The target is a DUF86 domain-containing protein from Cyanobacteriota.

Target sequence: MNRDNEIILDLVRASRLILQFTEDLELNTFSTDLKTQSSVLYQIVIIGEAVNRLSPEFAKTYPQIPINAIRGMRNRVVHQYKEVDIAILWEVIQTSIPALLNQIEPLIPPETP

Starting antibody Fv, with the heavy chain (HC) and light chain (LC) each numbered sequentially: VH: EVQLVESGGGLVQPGGSLRLSCAASGFTFSFYGMNWVRQAPGKGLEWVGEIIKMFGVITTHYAESVKGRFTISRDDSKNSLYLQMNSLKTEDTAVYYCARFDYYVRKGTNKNYNKWPWGQGTTVTVSS VL: DIVMTQTPLSLSVTPGQPASISCKSSQSFLSKDRSRYINWVLQKPGQSPQRLIYEASNRVSGVPDRFSGSGSGTDFTLKISRVEAEDVGVYYCMQRLRTPTFGQGTKLEIK

In silico complex, binder last:
Amino acid sequence: MNRDNEIILDLVRASRLILQFTEDLELNTFSTDLKTQSSVLYQIVIIGEAVNRLSPEFAKTYPQIPINAIRGMRNRVVHQYKEVDIAILWEVIQTSIPALLNQIEPLIPPETP
Amino acid sequence: EVQLVESGGGLVQPGGSLRLSCAASGFTFSFYGMNWVRQAPGKGLEWVGEIIKMFGVITTHYAESVKGRFTISRDDSKNSLYLQMNSLKTEDTAVYYCARFDYYVRKGTNKNYNKWPWGQGTTVTVSS
Amino acid sequence: DIVMTQTPLSLSVTPGQPASISCKSSQSFLSKDRSRYINWVLQKPGQSPQRLIYEASNRVSGVPDRFSGSGSGTDFTLKISRVEAEDVGVYYCMQRLRTPTFGQGTKLEIK
């Protein structure tokens, strides 16, 4: 069963949405945009749940993808719902999400005509 | 204004060591992965390595030509990127640039993410 | 590693005339979206490199509209519709899908 392939697509989709939602923003604008913040946080939760479903074989094959750190970020988002650190969230948007996409987009299965 | 300034270049003998620095300003350095690129005299650009940050985890990757000899590090408190070069060879003679290679283009008012800032370079000469 | 191969490696152009530079990648792992990782970089004489084209076809802010990029799959092209003296330098294609790699460079000179 190609469950990892569907999970990779979920990761790519959620990561692309985060970038789309924040495309026109800067930190100070993002910091006051509660709707966009909530939308990004939801996609981070999706990413965290997706990495929980990845096979142990995937984790061994791609150790450069920091599955435990991604899981930890999701746990912080869920458990710190009252005090989201906007600077950390912005760092995730600016560097971690693009870096994750760079690692997982090559893994997207080829399209079958 | 985004600036990257390399330093630490010089003349060194084969087998020697040298440490390059790159001072960053005008952006939040701790948010970004960084790259080293070199250019041998009269030659093209060659990627040397990167230091990337993903969900707080820092990893490094190197071109095969320098793997095992070069080490990239960073100090976010000093907005500084480093390249430690060991076991230098004459083939390592080049101008060394630090650069920020943004992966995705971000539209809107913050167009700095569309530009790849490069430093001016620092020259390393490896000769007897 | 993905090898980027440029042709020609040297180009001498009369001012006002067009120029065209080809870049071919060694592998196509690619969905149709992967052209978004193709960049063109210009290094003018005595200067640091600078990004010219991103996502295969989009100009960086401030780049004149006489520059255009195109291509898909493994084949990419940079065109200058009317070469001017300020366009001299070395042009590199570059991929950022995997470990970054540059083409060999194309030196543009004025006749």

All structures and binding outcomes here are computed predictions, not experimental measurements.

Q: LC Arg98, in CDR-L3, only grazes the target's Pro106. What happens with glycine in place of Arg98?

A: Predicted binding is improved, and this design becomes the current lead. The backbones of LC Gly98 and LC Arg96 both gain hydrogen bonds to the target's Asn102. Glycine allows backbone shapes that other residues resist, so it may let the loop turn its main chain toward that asparagine.

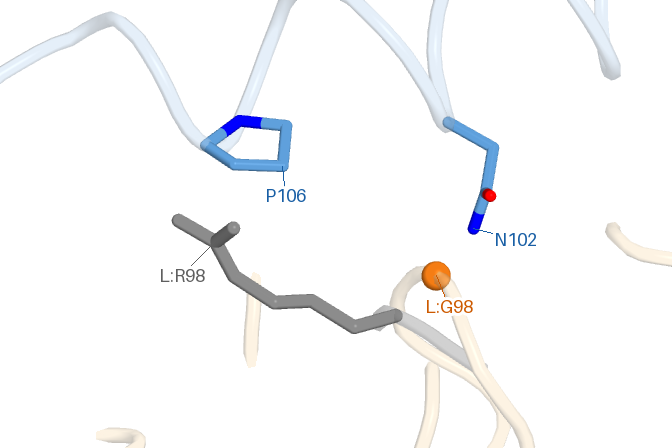
Glycine in place of LC Arg98, with the old residue gray, the new one orange and the target's Asn102 and Pro106 blue. Only one of the repeated predictions is pictured each time, with dashes for its possible hydrogen bonds; the text follows the consensus of the predictions, so the two can differ.

Q: HC Tyr103, in CDR-H3, rests against the target's Pro98, Ala99 and Asn102. How does isoleucine in place of Tyr103 fare?

A: The calculation finds little difference, and the current lead stays. Isoleucine keeps the contacts with Pro98 and Asn102, while HC Ile52 takes over Ala99. HC Tyr32 leaves the target's Thr95, and HC Arg106 loses a hydrogen bond to its Thr22. A smaller nonpolar side chain seems able to stand in for the ring.

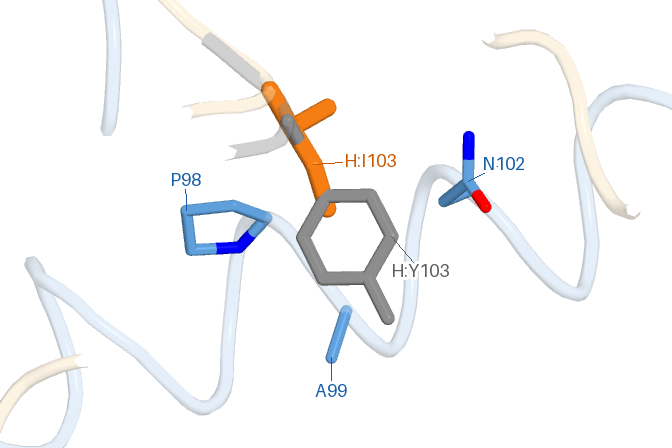
Isoleucine in place of HC Tyr103, beside the target's Pro98, Ala99 and Asn102.

Q: HC Gly108, also in CDR-H3, just brushes the target's Glu26. What does glutamate in place of Gly108 do?

A: Predicted binding is essentially unchanged, so glycine remains. The glutamate lies against the target's Trp90 and hydrogen-bonds to it. The cost of ordering a flexible, charged side chain and stripping away some of its water may cancel that gain.

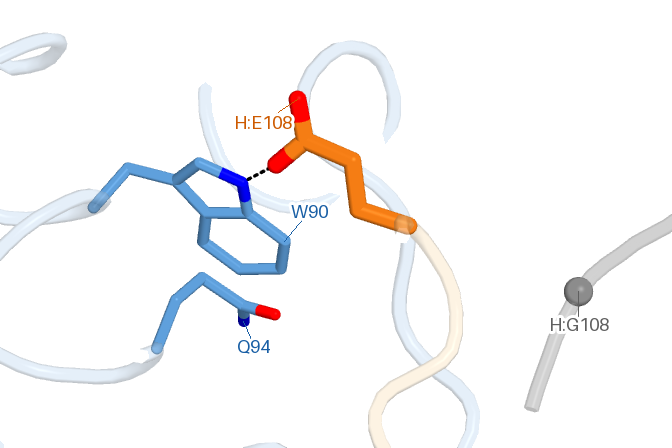
Glutamate in place of HC Gly108, near the target's Trp90 and Gln94, with the old binder overlaid on the new pose.

Q: LC Leu30, in CDR-L1, touches Pro113 at the end of the target chain. What follows from phenylalanine in place of Leu30?

A: The modelled interaction is about as strong as before, and the change is not kept. The ring finds no lasting contact with the target, though LC Arg36 gains a salt bridge to the target's Glu105. The contact with Pro113 is probably worth little, as is common at a chain's end.

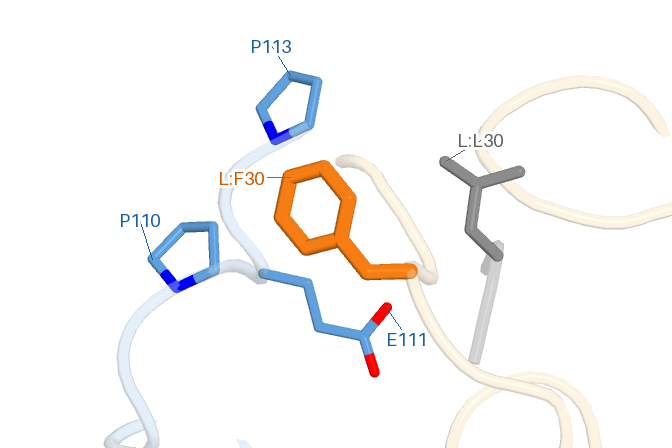
Phenylalanine in place of LC Leu30, with the target's Pro110, Glu111 and Pro113.

Q: HC Phe31, in CDR-H1, lies against the target's Glu91 and has a backbone hydrogen bond to its Thr95, while LC Leu30 still touches its Pro113. What about leucine in place of HC Phe31 together with serine in place of LC Leu30?

A: The pair is neither favored nor disfavored by the calculation, and the current lead stands. HC Leu31 keeps the phenylalanine's contacts and also reaches the target's Gln94, whereas LC Ser30 has no steady partner on the target. Each change could be neutral, or their effects could offset.

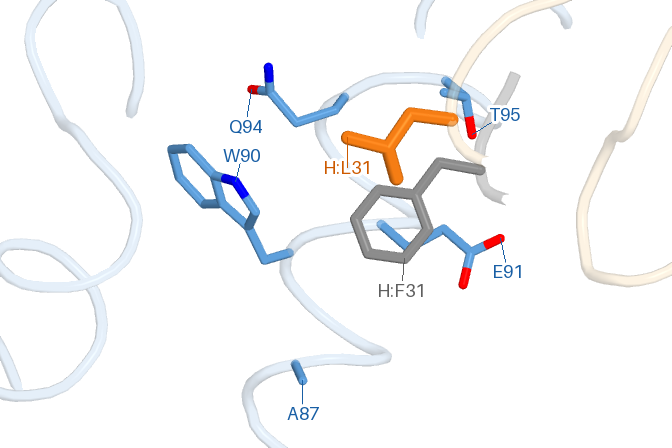
Leucine in place of HC Phe31, near the target's Glu91, Gln94 and Thr95.

Q: HC Lys115, in CDR-H3, makes no lasting contact with the target. What if phenylalanine in place of HC Lys115 accompanies serine in place of LC Leu30, the residue touching the target's Pro113?

A: The modelled interaction gets stronger, and both changes join the current lead. Neither new residue holds on to the target. Elsewhere, HC Phe31 gains packing against the target's Gln94, HC Tyr104 against its Glu105 and LC Asp33 against its Ile108. Lost in exchange are the packing of HC Tyr32 on the target's Thr95 and of LC Asp33 on its Arg16, along with the hydrogen bond from HC Arg106 to its Thr22 backbone. The benefit is probably indirect, through the way the loops settle, and neither change can be credited alone.

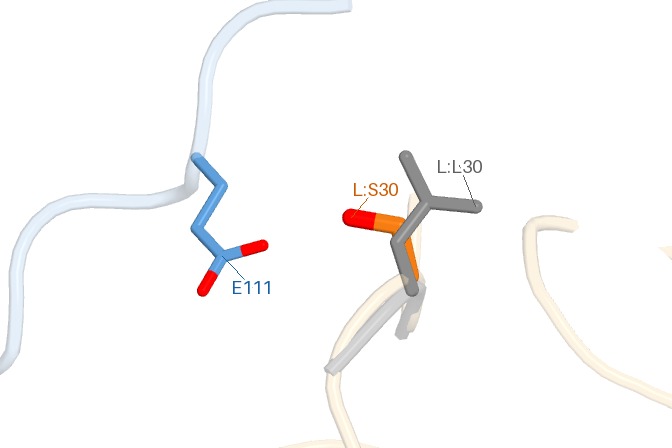
Serine in place of LC Leu30, with the target's Glu111 and the old binder overlaid on the new pose.

Q: HC Phe31 now packs against the target's Glu91 and Gln94. What does leucine in place of Phe31 do by itself?

A: Predicted binding is reduced, so phenylalanine stays. Leucine keeps Glu91 and makes a backbone hydrogen bond to the target's Thr95, but misses Gln94, and HC Arg106 comes off the target's Leu19. The broader ring may span this stretch of helix better in the current lead. In the earlier, neutral pairing, leucine does reach Gln94.

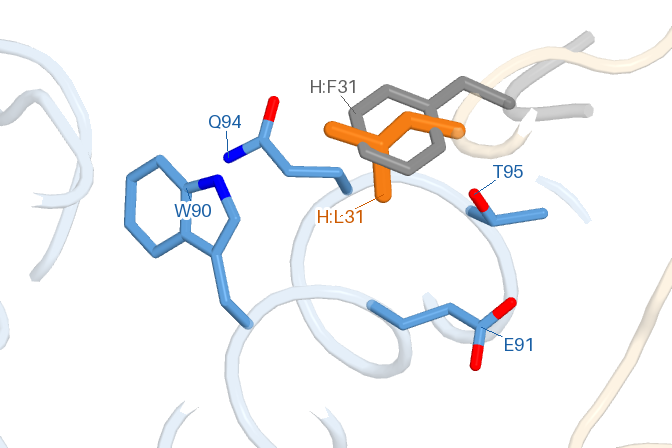
Leucine in place of HC Phe31, with the target's Trp90, Glu91, Gln94 and Thr95.

Q: Neither HC Ile58 in CDR-H2 nor HC Asn110 in CDR-H3 is in steady contact with the target. What comes of leucine in place of Ile58 plus proline in place of Asn110?

A: The calculation disfavors the pair, and it is dropped. Both positions remain out of contact, yet HC Tyr104 loses its packing on the target's Pro98 and its hydrogen bond to Glu105, and HC Met54 trades the target's Ser96 for Gln103. Proline restricts the backbone and might reshape CDR-H3, but this round cannot separate its effect from the leucine's.

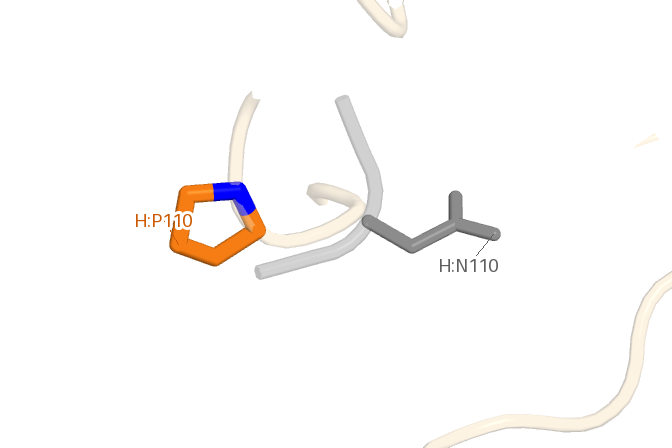
Proline in place of HC Asn110, with no target residue near enough to be drawn.

Q: HC Phe55, in CDR-H2, sits among the target's Ala69, Ile70, Met73, Ser96 and Leu100, with a backbone hydrogen bond to Ser96. How does this mostly hydrophobic pocket take tryptophan in place of Phe55?

A: The modelled interaction gets much weaker, and phenylalanine is retained. Tryptophan keeps all those contacts and adds the target's Val92 and Ile97, but HC Phe31 loses the target's Glu91 and LC Asp33 its Ile108. The larger ring plausibly crowds the pocket between the helices and shifts the rest of the binder. Touching more residues need not mean fitting better.

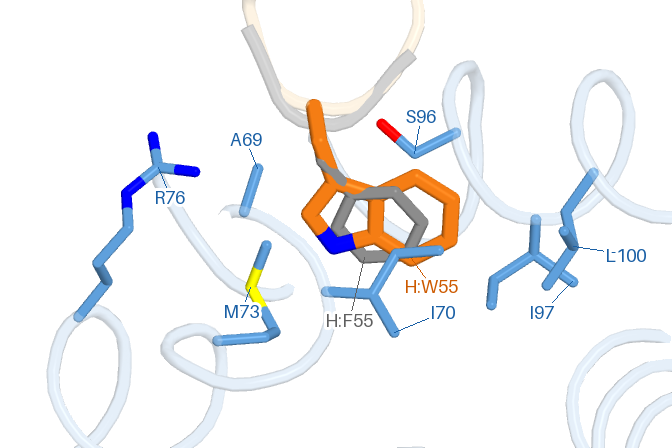
Tryptophan in place of HC Phe55, among the target's Ala69, Ile70, Met73, Ser96, Ile97 and Leu100.

Q: HC Lys53, in CDR-H2, makes only glancing contact with the target's Glu91, Thr95 and Ala99. Does arginine in place of Lys53 make a difference?

A: It reduces predicted binding and is set aside. Arginine likewise only skims the target, at Glu91, Thr95 and Ser96. HC Arg106 gains a hydrogen bond to the target's Gln94, while HC Tyr104 loses its bond to Glu105. Since the charge is the same, size or shape may be responsible, though the local contacts do not show how.

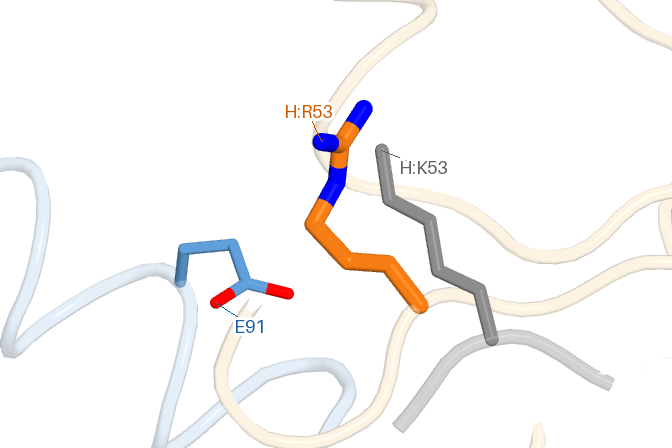
Arginine in place of HC Lys53, near the target's Glu91.

Q: HC Met54, in CDR-H2, nestles against the target's Pro66, Ser96, Ala99 and Leu100, and LC Leu97, in CDR-L3, against its Pro106. What is the effect of leucine in place of HC Met54 with proline in place of LC Leu97?

A: Predicted binding is sharply reduced, and neither change is kept. HC Leu54 meets the same residues as methionine, while LC Pro97 touches the target's Asn102 instead of Pro106. HC Tyr103 also leaves the target's Ala99, and HC Arg106 its Leu19. Proline may distort the loop next to LC Gly98, or branched leucine may fit less well than flexible methionine; either or both could be responsible.

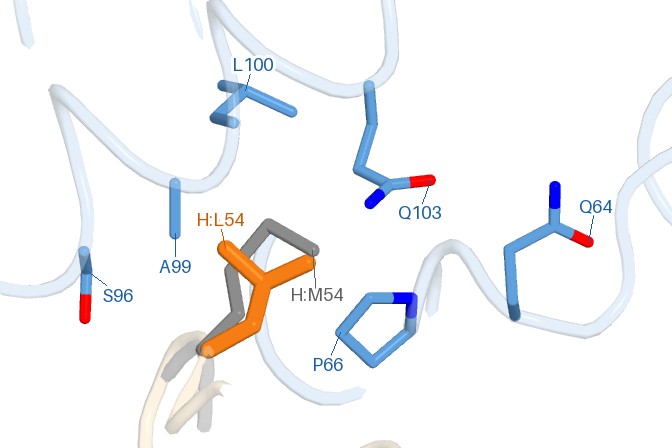
Leucine in place of HC Met54, near the target's Pro66, Ser96, Ala99 and Leu100.

Q: LC Asp33, in CDR-L1, forms a salt bridge with the target's Arg16, touches its Ile108 and sits near its Glu105, another negative charge. Where does tyrosine in place of Asp33 leave the design?

A: Predicted binding stays about level, so aspartate remains. Tyrosine packs against Arg16, Glu105 and Ile108. Giving up the salt bridge is probably balanced by the added packing and the relief of charge repulsion.

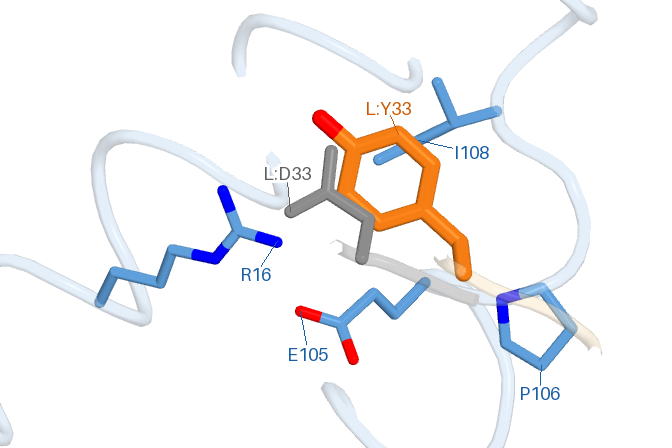
Tyrosine in place of LC Asp33, with the target's Arg16, Glu105, Pro106 and Ile108.

Q: HC Phe31 covers the target's Glu91 and Gln94, while LC Ser31, in CDR-L1, hardly reaches its Glu111. What happens with asparagine in place of HC Phe31 and tyrosine in place of LC Ser31?

A: This combination is disfavored by the calculation, and the current lead holds. HC Asn31 only brushes the target's Glu91 and Thr95, while LC Tyr31 meets its Ile108. Hydrogen bonds appear from HC Arg106 to the target's Gln94 and from the LC Gly98 backbone to its Asn102. However, HC Tyr104 loses both its packing and its bond to the target's Glu105, and HC Arg106 leaves Leu19. A cost for removing the HC Phe31 ring would agree with the round testing leucine alone, but the tyrosine may contribute too.

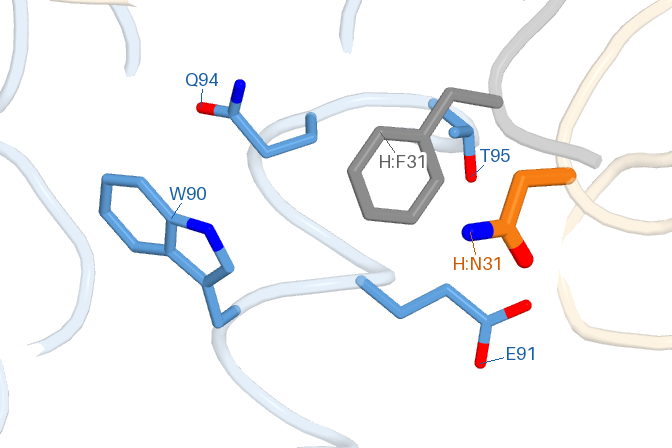
Asparagine in place of HC Phe31, beside the target's Trp90, Glu91, Gln94 and Thr95.

Q: LC Tyr37, in CDR-L1, leans on the target's Glu105 and hydrogen-bonds to it. How does leucine in place of Tyr37 compare?

A: The modelled interaction gets weaker, so tyrosine is kept. Leucine still touches Glu105 but has no hydroxyl to offer the carboxylate, which likely explains the loss. Elsewhere, LC Ser31 gains contact with the target's Glu111, and HC Tyr103 loses its hold on Ala99.

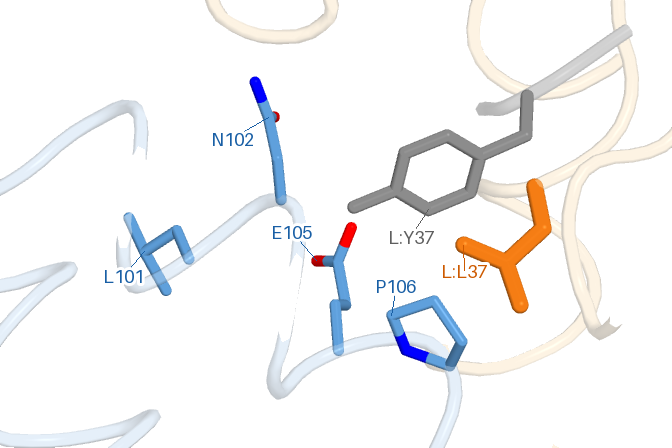
Leucine in place of LC Tyr37, with the target's Leu101, Asn102, Glu105 and Pro106.

Q: HC Phe101, in CDR-H3, packs against the target's Asn102. What does an added hydroxyl do, with tyrosine in place of Phe101?

A: The calculation strongly disfavors it, and the change is discarded. Tyrosine makes no lasting contact with the target, and HC Tyr104 loses its packing on the target's Pro98 and Leu101 as well as its hydrogen bond to Glu105. There may be no room or polar partner for the hydroxyl, forcing the loop to rearrange.

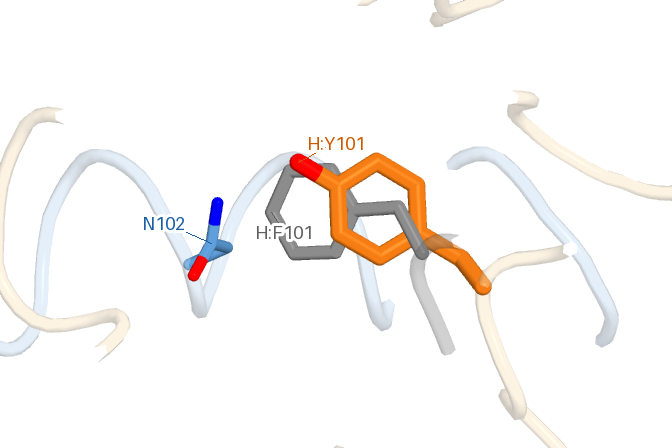
Tyrosine in place of HC Phe101, with the target's Asn102.

The best design overall carries glycine in place of LC Arg98, serine in place of LC Leu30 and phenylalanine in place of HC Lys115. Its predicted binding is improved over the start, and its interface is modelled with confidence.

Final sequence: VH: EVQLVESGGGLVQPGGSLRLSCAASGFTFSFYGMNWVRQAPGKGLEWVGEIIKMFGVITTHYAESVKGRFTISRDDSKNSLYLQMNSLKTEDTAVYYCARFDYYVRKGTNKNYNFWPWGQGTTVTVSS VL: DIVMTQTPLSLSVTPGQPASISCKSSQSFSSKDRSRYINWVLQKPGQSPQRLIYEASNRVSGVPDRFSGSGSGTDFTLKISRVEAEDVGVYYCMQRLGTPTFGQGTKLEIK

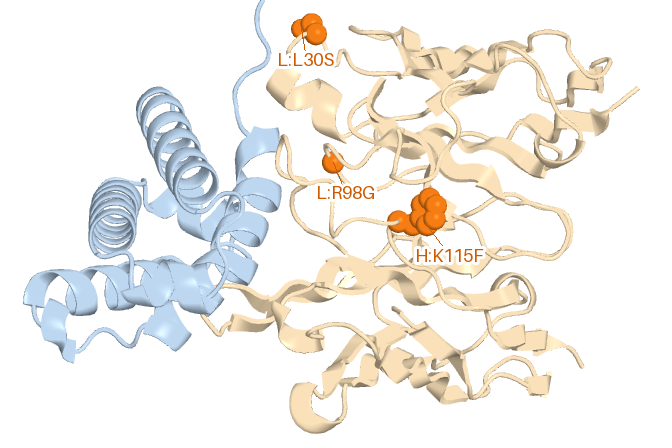
The whole final complex, with the target pale blue, the binder pale orange and the side chains that differ from the start as orange spheres.

Against this target, the predictions favor a close hydrophobic fit in CDR-H2: HC Phe55 in the pocket formed by the target's Ala69, Ile70, Met73 and Leu100, with HC Met54 alongside. They also favor phenylalanine at HC 31 against the target's Glu91 and Gln94, and at HC 101 against its Asn102, where glycine at LC 98 appears to help the backbone approach. The target's Glu105 is best served by hydrogen-bond donors, here LC Tyr37 and HC Tyr104, and every round that loses either bond has reduced predicted binding.

The calculation tolerates isoleucine at HC 103, glutamate at HC 108 and tyrosine at LC 33 without rewarding them, and favors LC Ser30 and HC Phe115 as a pair. It argues against enlarging HC Phe55, Phe101 or Lys53, and against giving up the ring of HC Phe31 or the hydrogen bond of LC Tyr37. Prolines at LC 97 and HC 110 also call for caution, although each is disfavored only in company with another change.